Fitting a nanobody to an archaeal MobA-like protein

The surface this nanobody covers is an exposed β-strand, flanked by an acidic helix and several loops, on a MobA-like NTP transferase domain-containing protein from Archaea. All structures and binding outcomes here are computed predictions, and none has been measured.

Target sequence: MVGLVVLAGGQSRRMGQDKARMAGGIRRILTEAKAAGLTPRVVLAGPQPRGEEFEREGWTADADVVLNDPAHATCLHDVLVHVFNGDLPSVVLTPCDAVSIDREGFAELAAMPEGVPLDSSGRRQVLFSHIPEGWVAVPDAERRVEALFDELEDRPLESAADHLATANTPEELDAVRSRQQRGIERDGS

Starting nanobody: QLQLVETGGGLVKPGGSLRLSCVVSGFTLGDYFMAWVRQAPGKELEWVSTIVDRKGLKYYEDSVRGRFTISTDNAKNTLYLQMSSLKPEDTAVYYCARQGGKIVYSLANLGPWGQGTQVTVSS

Predicted structure:
């Protein structure tokens, strides 16, 4: 049984749109992961009261657990070290700005051997990793997020490799959707 | 009526162990997130641990991880906190609580509460 952890703690730029609420936001991600059979589904919401806001606004209806940041966390590195301390089952990670991944992509990530998926350009996508049960994230002295995943092996993907796109602004979202509409031959009905 | 009753506190030397129990009546413990919180003398409430029993998830505050273990016995409708390697800074009144909703680390939606059990770690 493989769960899901959604990384929803980042704020968009101060003047930009909250990416956790964009393009269906974390609600879409949770619904697609549920349809792929990923359980439990956990949202890392960011600083309090962001988790409470997500619940009140209905963004976390398909989540089993919502976590606010621990009191001392100042960056994503700190949050991941806190969360991945040996107590979690195997999970797939996803950033909340993952606008392209769907249930088939989540199913492929959950079925691959534990490790870091490579996207279609061969780049490591650490925030889409399939995390081993009981994994402990070893802190990095410079608090670099990517360094947390150095011990995990690279894993090629099949069709999901093209679905790891992210978007932080409406303009980026439009660009992603245009590329995918060309590749899929339909508008996504 | 909903009741939560904590027992198992006491005086223990540093490095010692205690097991706290929380017997729940009036609701099925496994249907809710359940939490331990504590309040040291002169300090604010501090979240200690949460269990999401039906999903097999357990969460711990950083200073207690590896020393405390939260668990349940659904047949007895009882929540436990096994504490080991106790330190003077663990001295507090410990409460069990039902946690409303699905948000961990939040003190805003806790309740109903137990009366608390005193843990004192002193040489």

Numbering runs sequentially along each chain, without an antibody scheme, and residues are the binder's unless labelled as the target's. At the start, Lys102 and Val104 in CDR3 form backbone hydrogen bonds with target Val66 on the strand, while Phe33, Val52, Leu57 and Tyr59 gather around target Val65. Each step makes replacements in the reference, the best design so far.

Predicted binding rises with S106D/A108G, which becomes the reference. In CDR3, Ser106 only grazes target Glu52, and Asp106 holds no lasting contact. Position 108 has none as either alanine or glycine, so the contacts do not explain the gain.

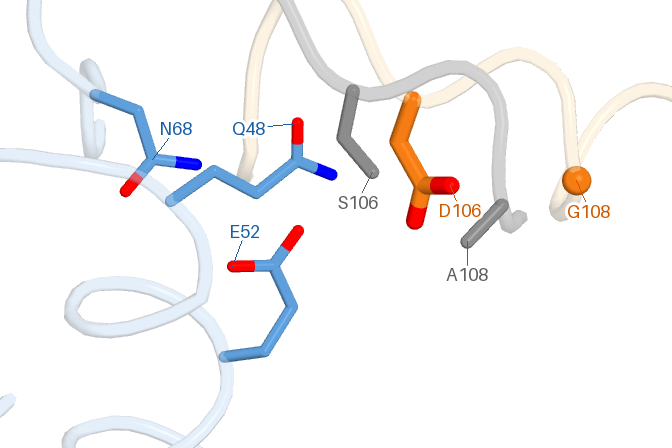
S106D/A108G with target Gln48, Glu52 and Asn68, showing old side chains in gray, new ones in orange and target residues in blue. Each close-up shows one of several predicted models, with close polar atoms joined by dashes; some don't hold up in repeat predictions, and the text doesn't count them.

Predicted affinity after F33W/L57V stands far below that of the reference. Trp33 in CDR1 still rests on target Val65, but the shorter Val57 in CDR2 no longer reaches target Pro40 and Pro89. Val52 also leaves target Val65, and Lys55 loses its salt bridge to target Asp64. A bulkier ring, a shorter side chain or both may unseat CDR2.

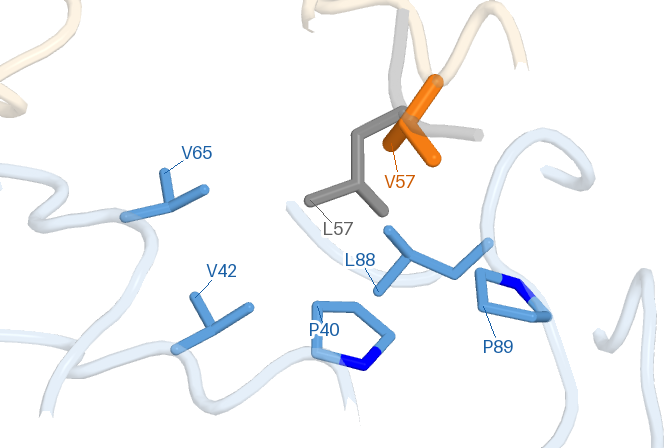
L57V with target Pro40, Val65, Leu88 and Pro89.

L57K/Y59F is predicted to weaken binding greatly. Phe59 in CDR2 keeps the tyrosine's contacts with target Val65 and Leu67 and adds target Leu88. Lys57 retains target Pro89 but gives up target Pro40, and the Lys55 salt bridge disappears. Putting a charge among nonpolar residues is a plausible cost, although the replacements are not tested separately.

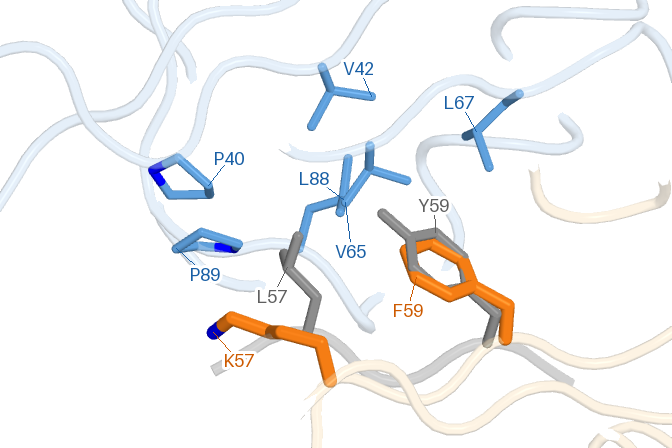
L57K/Y59F with target Pro40, Val65, Leu67, Leu88 and Pro89.

Once V104W/Y105L is introduced, the modelled interaction weakens sharply. Trp104 keeps the backbone bond to the strand and reaches target Val65, while Tyr59 loses its contact with that residue, suggesting that the large indole competes for space. Leu105 lacks the hydroxyl that lets tyrosine bond to target His82, and it finds no stable partner.

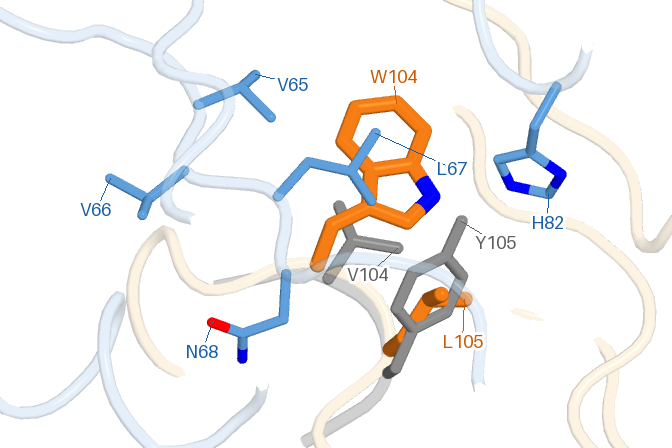
V104W/Y105L with target Val65, Val66, Leu67 and His82.

Predicted binding stays about level with V52I/K55L/I103T, so the reference is kept. Ile52 covers target Val65 as valine does, and Leu55 lies against target Pro40 and Asp64 without a salt bridge. In CDR3, Thr103 keeps most of the isoleucine's packing and adds hydrogen bonds to target Glu55 on the helix, while Lys102 trades its salt bridge to that glutamate for a backbone hydrogen bond. These changes may cancel, or each may matter little.

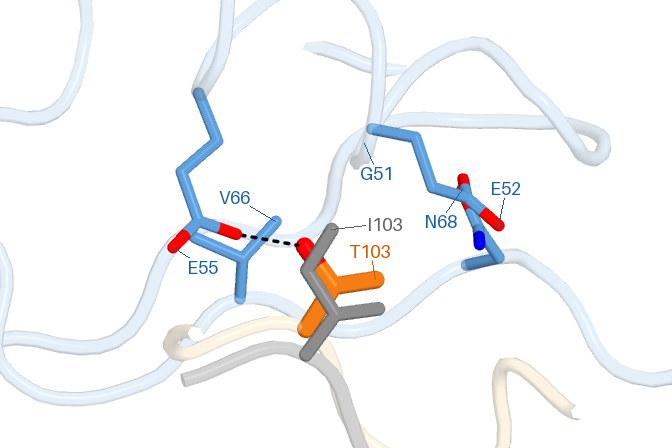
I103T with target Gly51, Glu52, Glu55 and Val66.

Computed affinity after F33L/V52P/K58R falls below that of the reference. Leu33 loses the ring's contact with target Val65, though Pro52 still touches that valine. Arg58 in CDR2, like the lysine before it, only brushes target Asp87. Lys55 also parts from target Asp64, and framework Asp62 from target His82, so the cost may be spread across the interface.

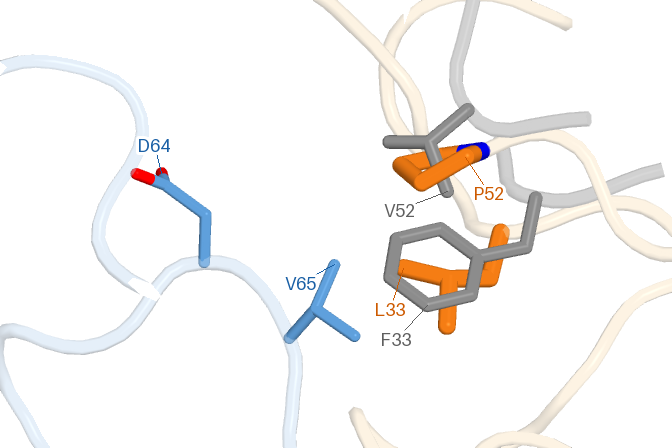
F33L/V52P with target Asp64 and Val65.

V52R/Y105L severely weakens predicted binding. The complex cannot be placed reliably, so there are no new contacts to interpret. In the reference, Val52 sits on target Val65 and Tyr105 bonds to target His82. A long, charged arginine probably suits the valine's nonpolar site poorly, but Leu105 may contribute too.

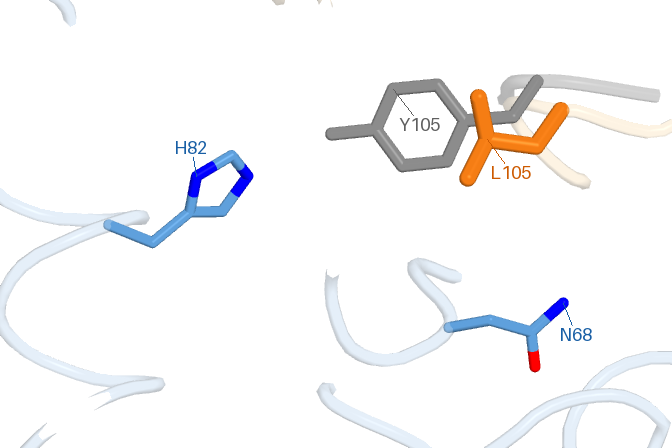
Y105L with target Asn68 and His82.

With K55R/K102L/I103S in place, the predicted interaction becomes much weaker. Lys102 donates hydrogen bonds to the backbone of target Thr60, Ala61 and Ala63 and pairs with target Glu55. Leucine, having no amino group on its side chain, does neither. Ser103 bonds to target Glu55 but loses the isoleucine's packing, and Arg55 exchanges target Pro40 and Asp64 for a hydrogen bond to target Thr39. New contacts elsewhere apparently fail to compensate.

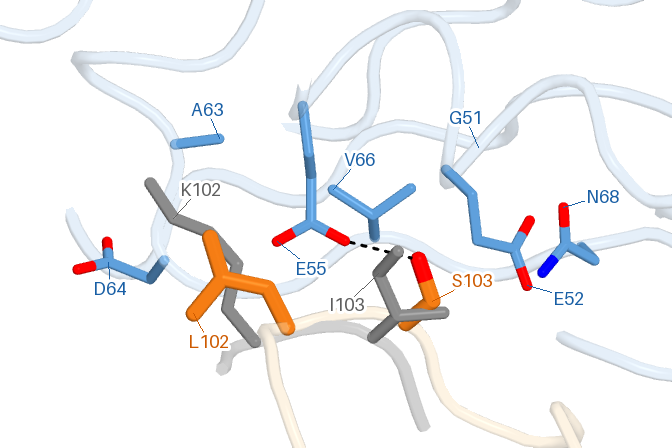
K102L/I103S with target Gly51, Glu52, Glu55, Ala63, Asp64 and Val66.

Modelled binding rises with I103T/Y105G, and this design becomes the reference. Threonine is branched like isoleucine and stays against target Gly51, Glu52 and Val66, but it also hydrogen-bonds to target Glu55 and the backbone of target Gly51. Gly105 gives up the bond to target His82, and Lys102 again loses its salt bridge, so neither link appears essential. Since I103T also occurs in a level combination, its value may depend on its neighbours, with glycine perhaps letting the loop settle.

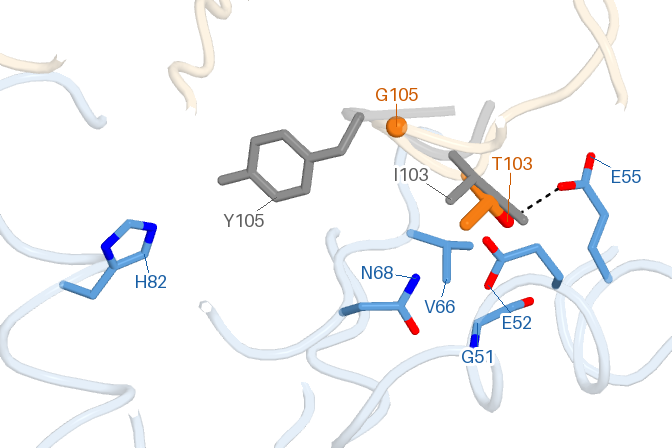
I103T/Y105G with target Gly51, Glu52, Glu55, Val66 and His82.

Expected affinity after G101E/G105D lies far below that of the reference. Both CDR3 glycines skim the acidic helix. Their replacements put Glu101 near target Glu55 and Asp105 near target Glu52. Repulsion between carboxylates, possibly together with lost backbone flexibility, seems to outweigh a new hydrogen bond from Asp105 to target Asn68.

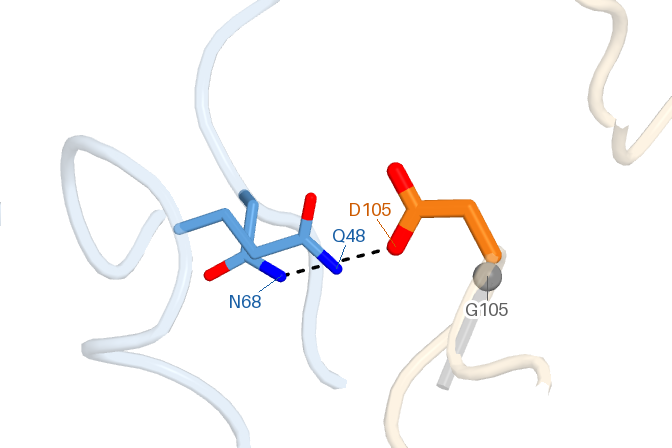
G105D with target Gln48 and Asn68.

K102L/V104L weakens computed binding. Both positions keep their main-chain pairing with target Val66, and Leu104 adds contact with target Val65. Leu102 lies against target Glu55, Ala63 and Asp64, but the lysine's hydrogen bonds to the target loop are gone. Nonpolar contact is probably a poor substitute where backbone carbonyls call for a donor.

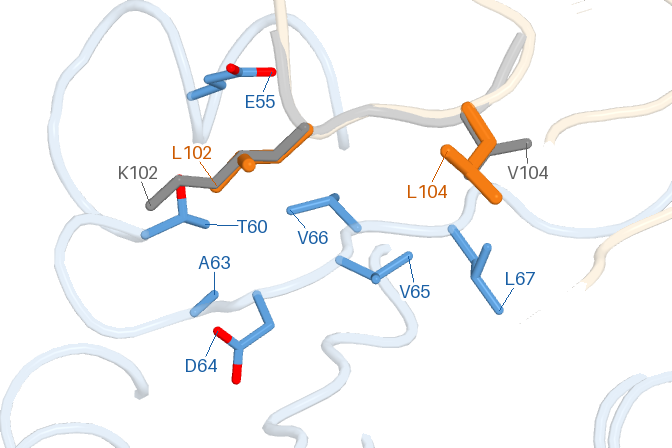
K102L/V104L with target Glu55, Thr60, Ala63, Val65 and Val66.

Once F33M/K102V/D106K is introduced, the predicted interaction weakens. In the reference, Asp106 now touches target Glu52 and lies near target Glu55, so Lys106, which keeps the former contact, should be a better match in charge. However, Val102 cannot make the lysine's bonds to the target loop, and both Met33 and Val52 lose hold of target Val65. These losses may mask any electrostatic benefit.

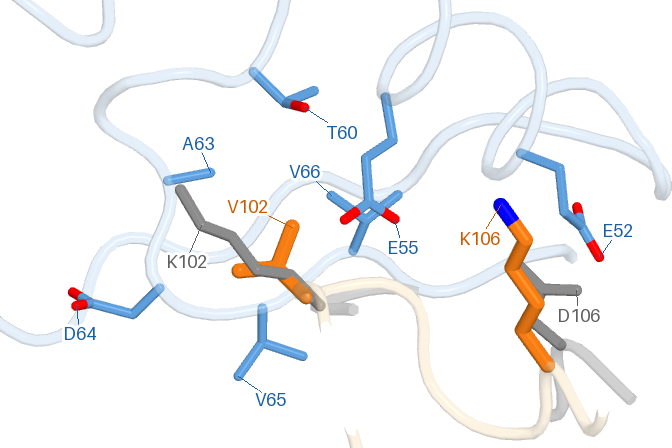
K102V/D106K with target Glu52, Glu55, Thr60 and Ala63.

Predicted binding drops with K55A/L57D/Y59F. Ala55 is too short to reach target Pro40 or Asp64, and Asp57 leaves that proline and only skirts target Asp87, another acid. Phe59 preserves the ring's contacts on the strand. Val52 also slips off target Val65 and Lys102 loses its bond to target Thr60, suggesting that a loosened CDR2 affects CDR3 as well.

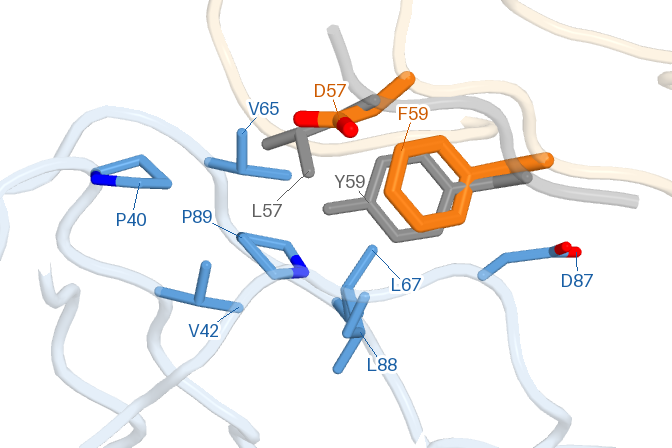
L57D/Y59F with target Pro40, Val65, Leu67 and Asp87.

Modelled affinity after T103V/V104K/G105L is far below that of the reference. No dependable structure emerges, so any explanation rests on the old contacts. Valine lacks the hydroxyl that Thr103 offers the helix, lysine brings a charge to where Val104 meets target Leu67, and leucine adds bulk where Gly105 passes target Gln48 and Glu52. Any of these could disturb the pairing with the strand.

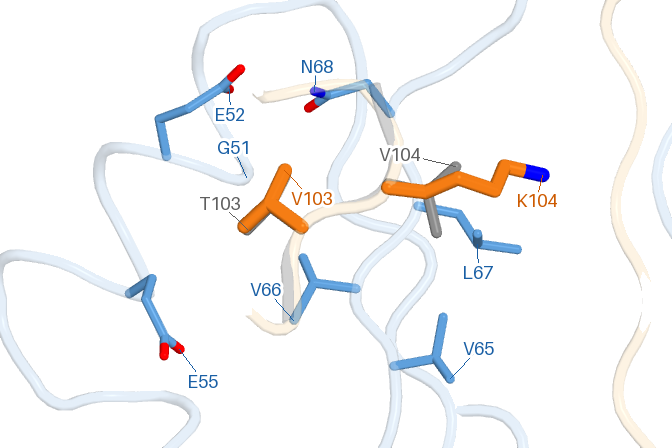
T103V/V104K with target Gly51, Glu55, Val66 and Leu67.

K102N/V104L is expected to weaken binding greatly. Asn102 still bonds to the backbone of target Thr60 and Ala63, but loses target Ala61 and the contact with target Asp64. Leu104 again touches target Val65 and Leu67. The earlier K102L/V104L costs less against the same reference, so a short, neutral hydrogen-bond donor seems an even poorer stand-in for lysine than leucine. The lysine's length probably counts alongside its charged tip.

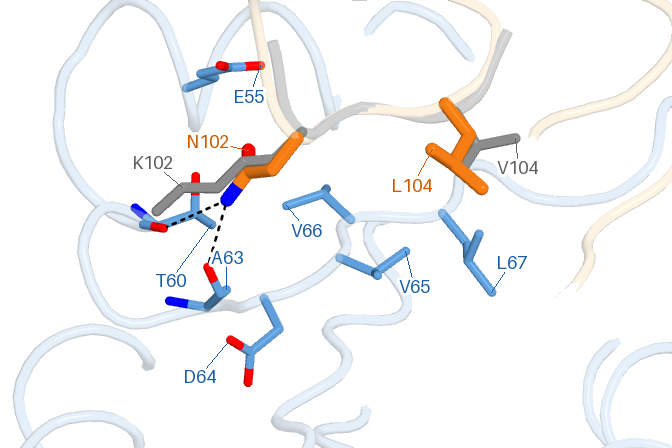
K102N/V104L with target Thr60, Ala63, Asp64, Val65 and Leu67.

When L57H/T103Y is introduced, the computed interaction weakens substantially. Tyr103 touches target Gly51, Val66 and Asn68 but makes none of the threonine's hydrogen bonds, probably because its ring is too large to sit in the same way. His57 keeps target Pro40 and adds target Pro89, yet Lys55 separates from target Asp64 and Asp106 from target Glu52.

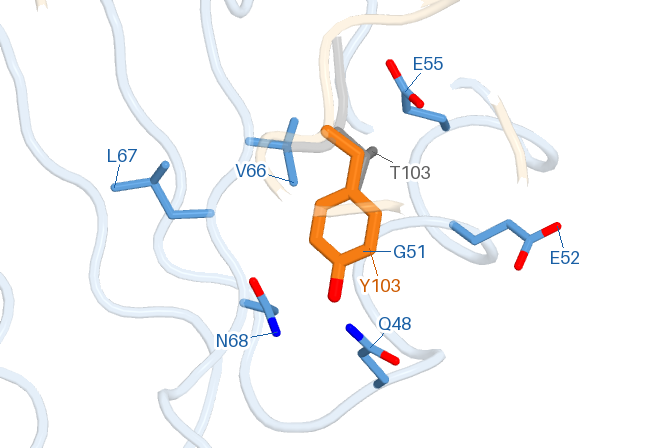
T103Y with target Gly51, Glu52, Glu55, Val66 and Asn68.

Predicted binding drops steeply with Y59N/T103A. Asn59 scarcely reaches target Leu67, whereas tyrosine covers both it and target Val65. Ala103 keeps a backbone bond to target Glu55 but loses the hydroxyl's bonds and the contact with target Gly51. Leu57 now touches target Val65, apparently too little to offset a thinner interface on both strand and helix.

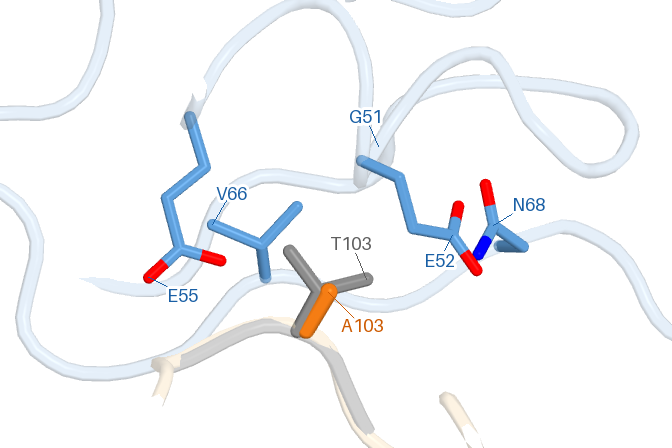
T103A with target Gly51, Glu52, Glu55 and Val66.

Predicted affinity after V52I/K55L/Q99S stands above that of the reference, and these replacements are kept. Ile52 stays on target Val65 with a slightly larger side chain, and Leu55 keeps target Pro40 while giving up the salt bridge to target Asp64. Position 99 in CDR3 has no persistent contact before or after, and Leu57 and Asp62 lose contacts, so the gain has no clear source at the interface. Better nonpolar fit or an indirect effect of Ser99 on loop shape is possible, but neither is isolated.

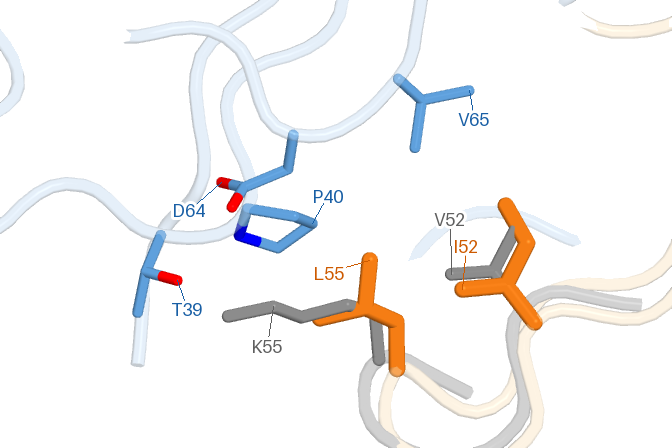
V52I/K55L with target Thr39, Pro40, Asp64 and Val65.

The best design overall carries V52I/K55L/Q99S/I103T/Y105G/S106D/A108G. It is predicted to bind far better than the starting nanobody, and its interface is modelled with confidence.

Final sequence: QLQLVETGGGLVKPGGSLRLSCVVSGFTLGDYFMAWVRQAPGKELEWVSTIIDRLGLKYYEDSVRGRFTISTDNAKNTLYLQMSSLKPEDTAVYYCARSGGKTVGDLGNLGPWGQGTQVTVSS

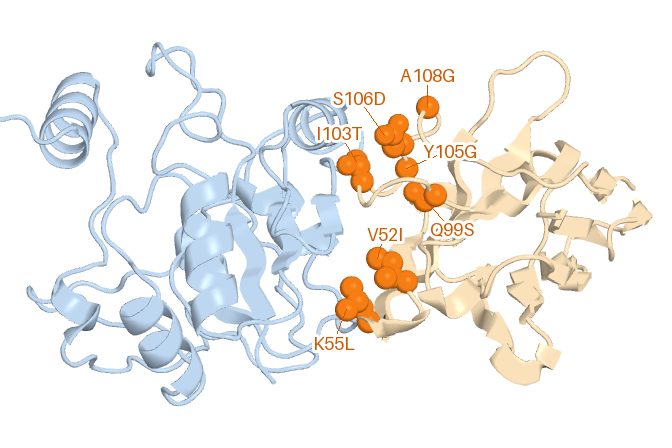
The whole final complex, with the target in pale blue, the binder in pale orange and the side chains that differ from the start as orange spheres.

Against this target, the predictions favor a CDR3 that pairs with target Val66 through the backbone of positions 102 and 104. They favor lysine at 102 to reach the carbonyls of target Thr60, Ala61 and Ala63, threonine at 103 to combine compact packing with hydrogen bonds to the helix, and valine at 104 against target Leu67. Glycines at 101 and 105 accompany the best results. Because replacements always come in groups, these preferences are inferences.

Around target Val65 and Leu67, the favored surface is nonpolar, with phenylalanine at 33, isoleucine or valine at 52 and the tyrosine ring at 59. Leucine at 55 can cover target Pro40 without a salt bridge, while framework Arg65, never varied, pairs with target Asp87. The predictions argue against adding acids at 101 and 105 beside the helix glutamates, placing charges at 52, 57 or 104, putting large rings at 103 or 104, and giving up Lys102 or the rings at 33 and 59.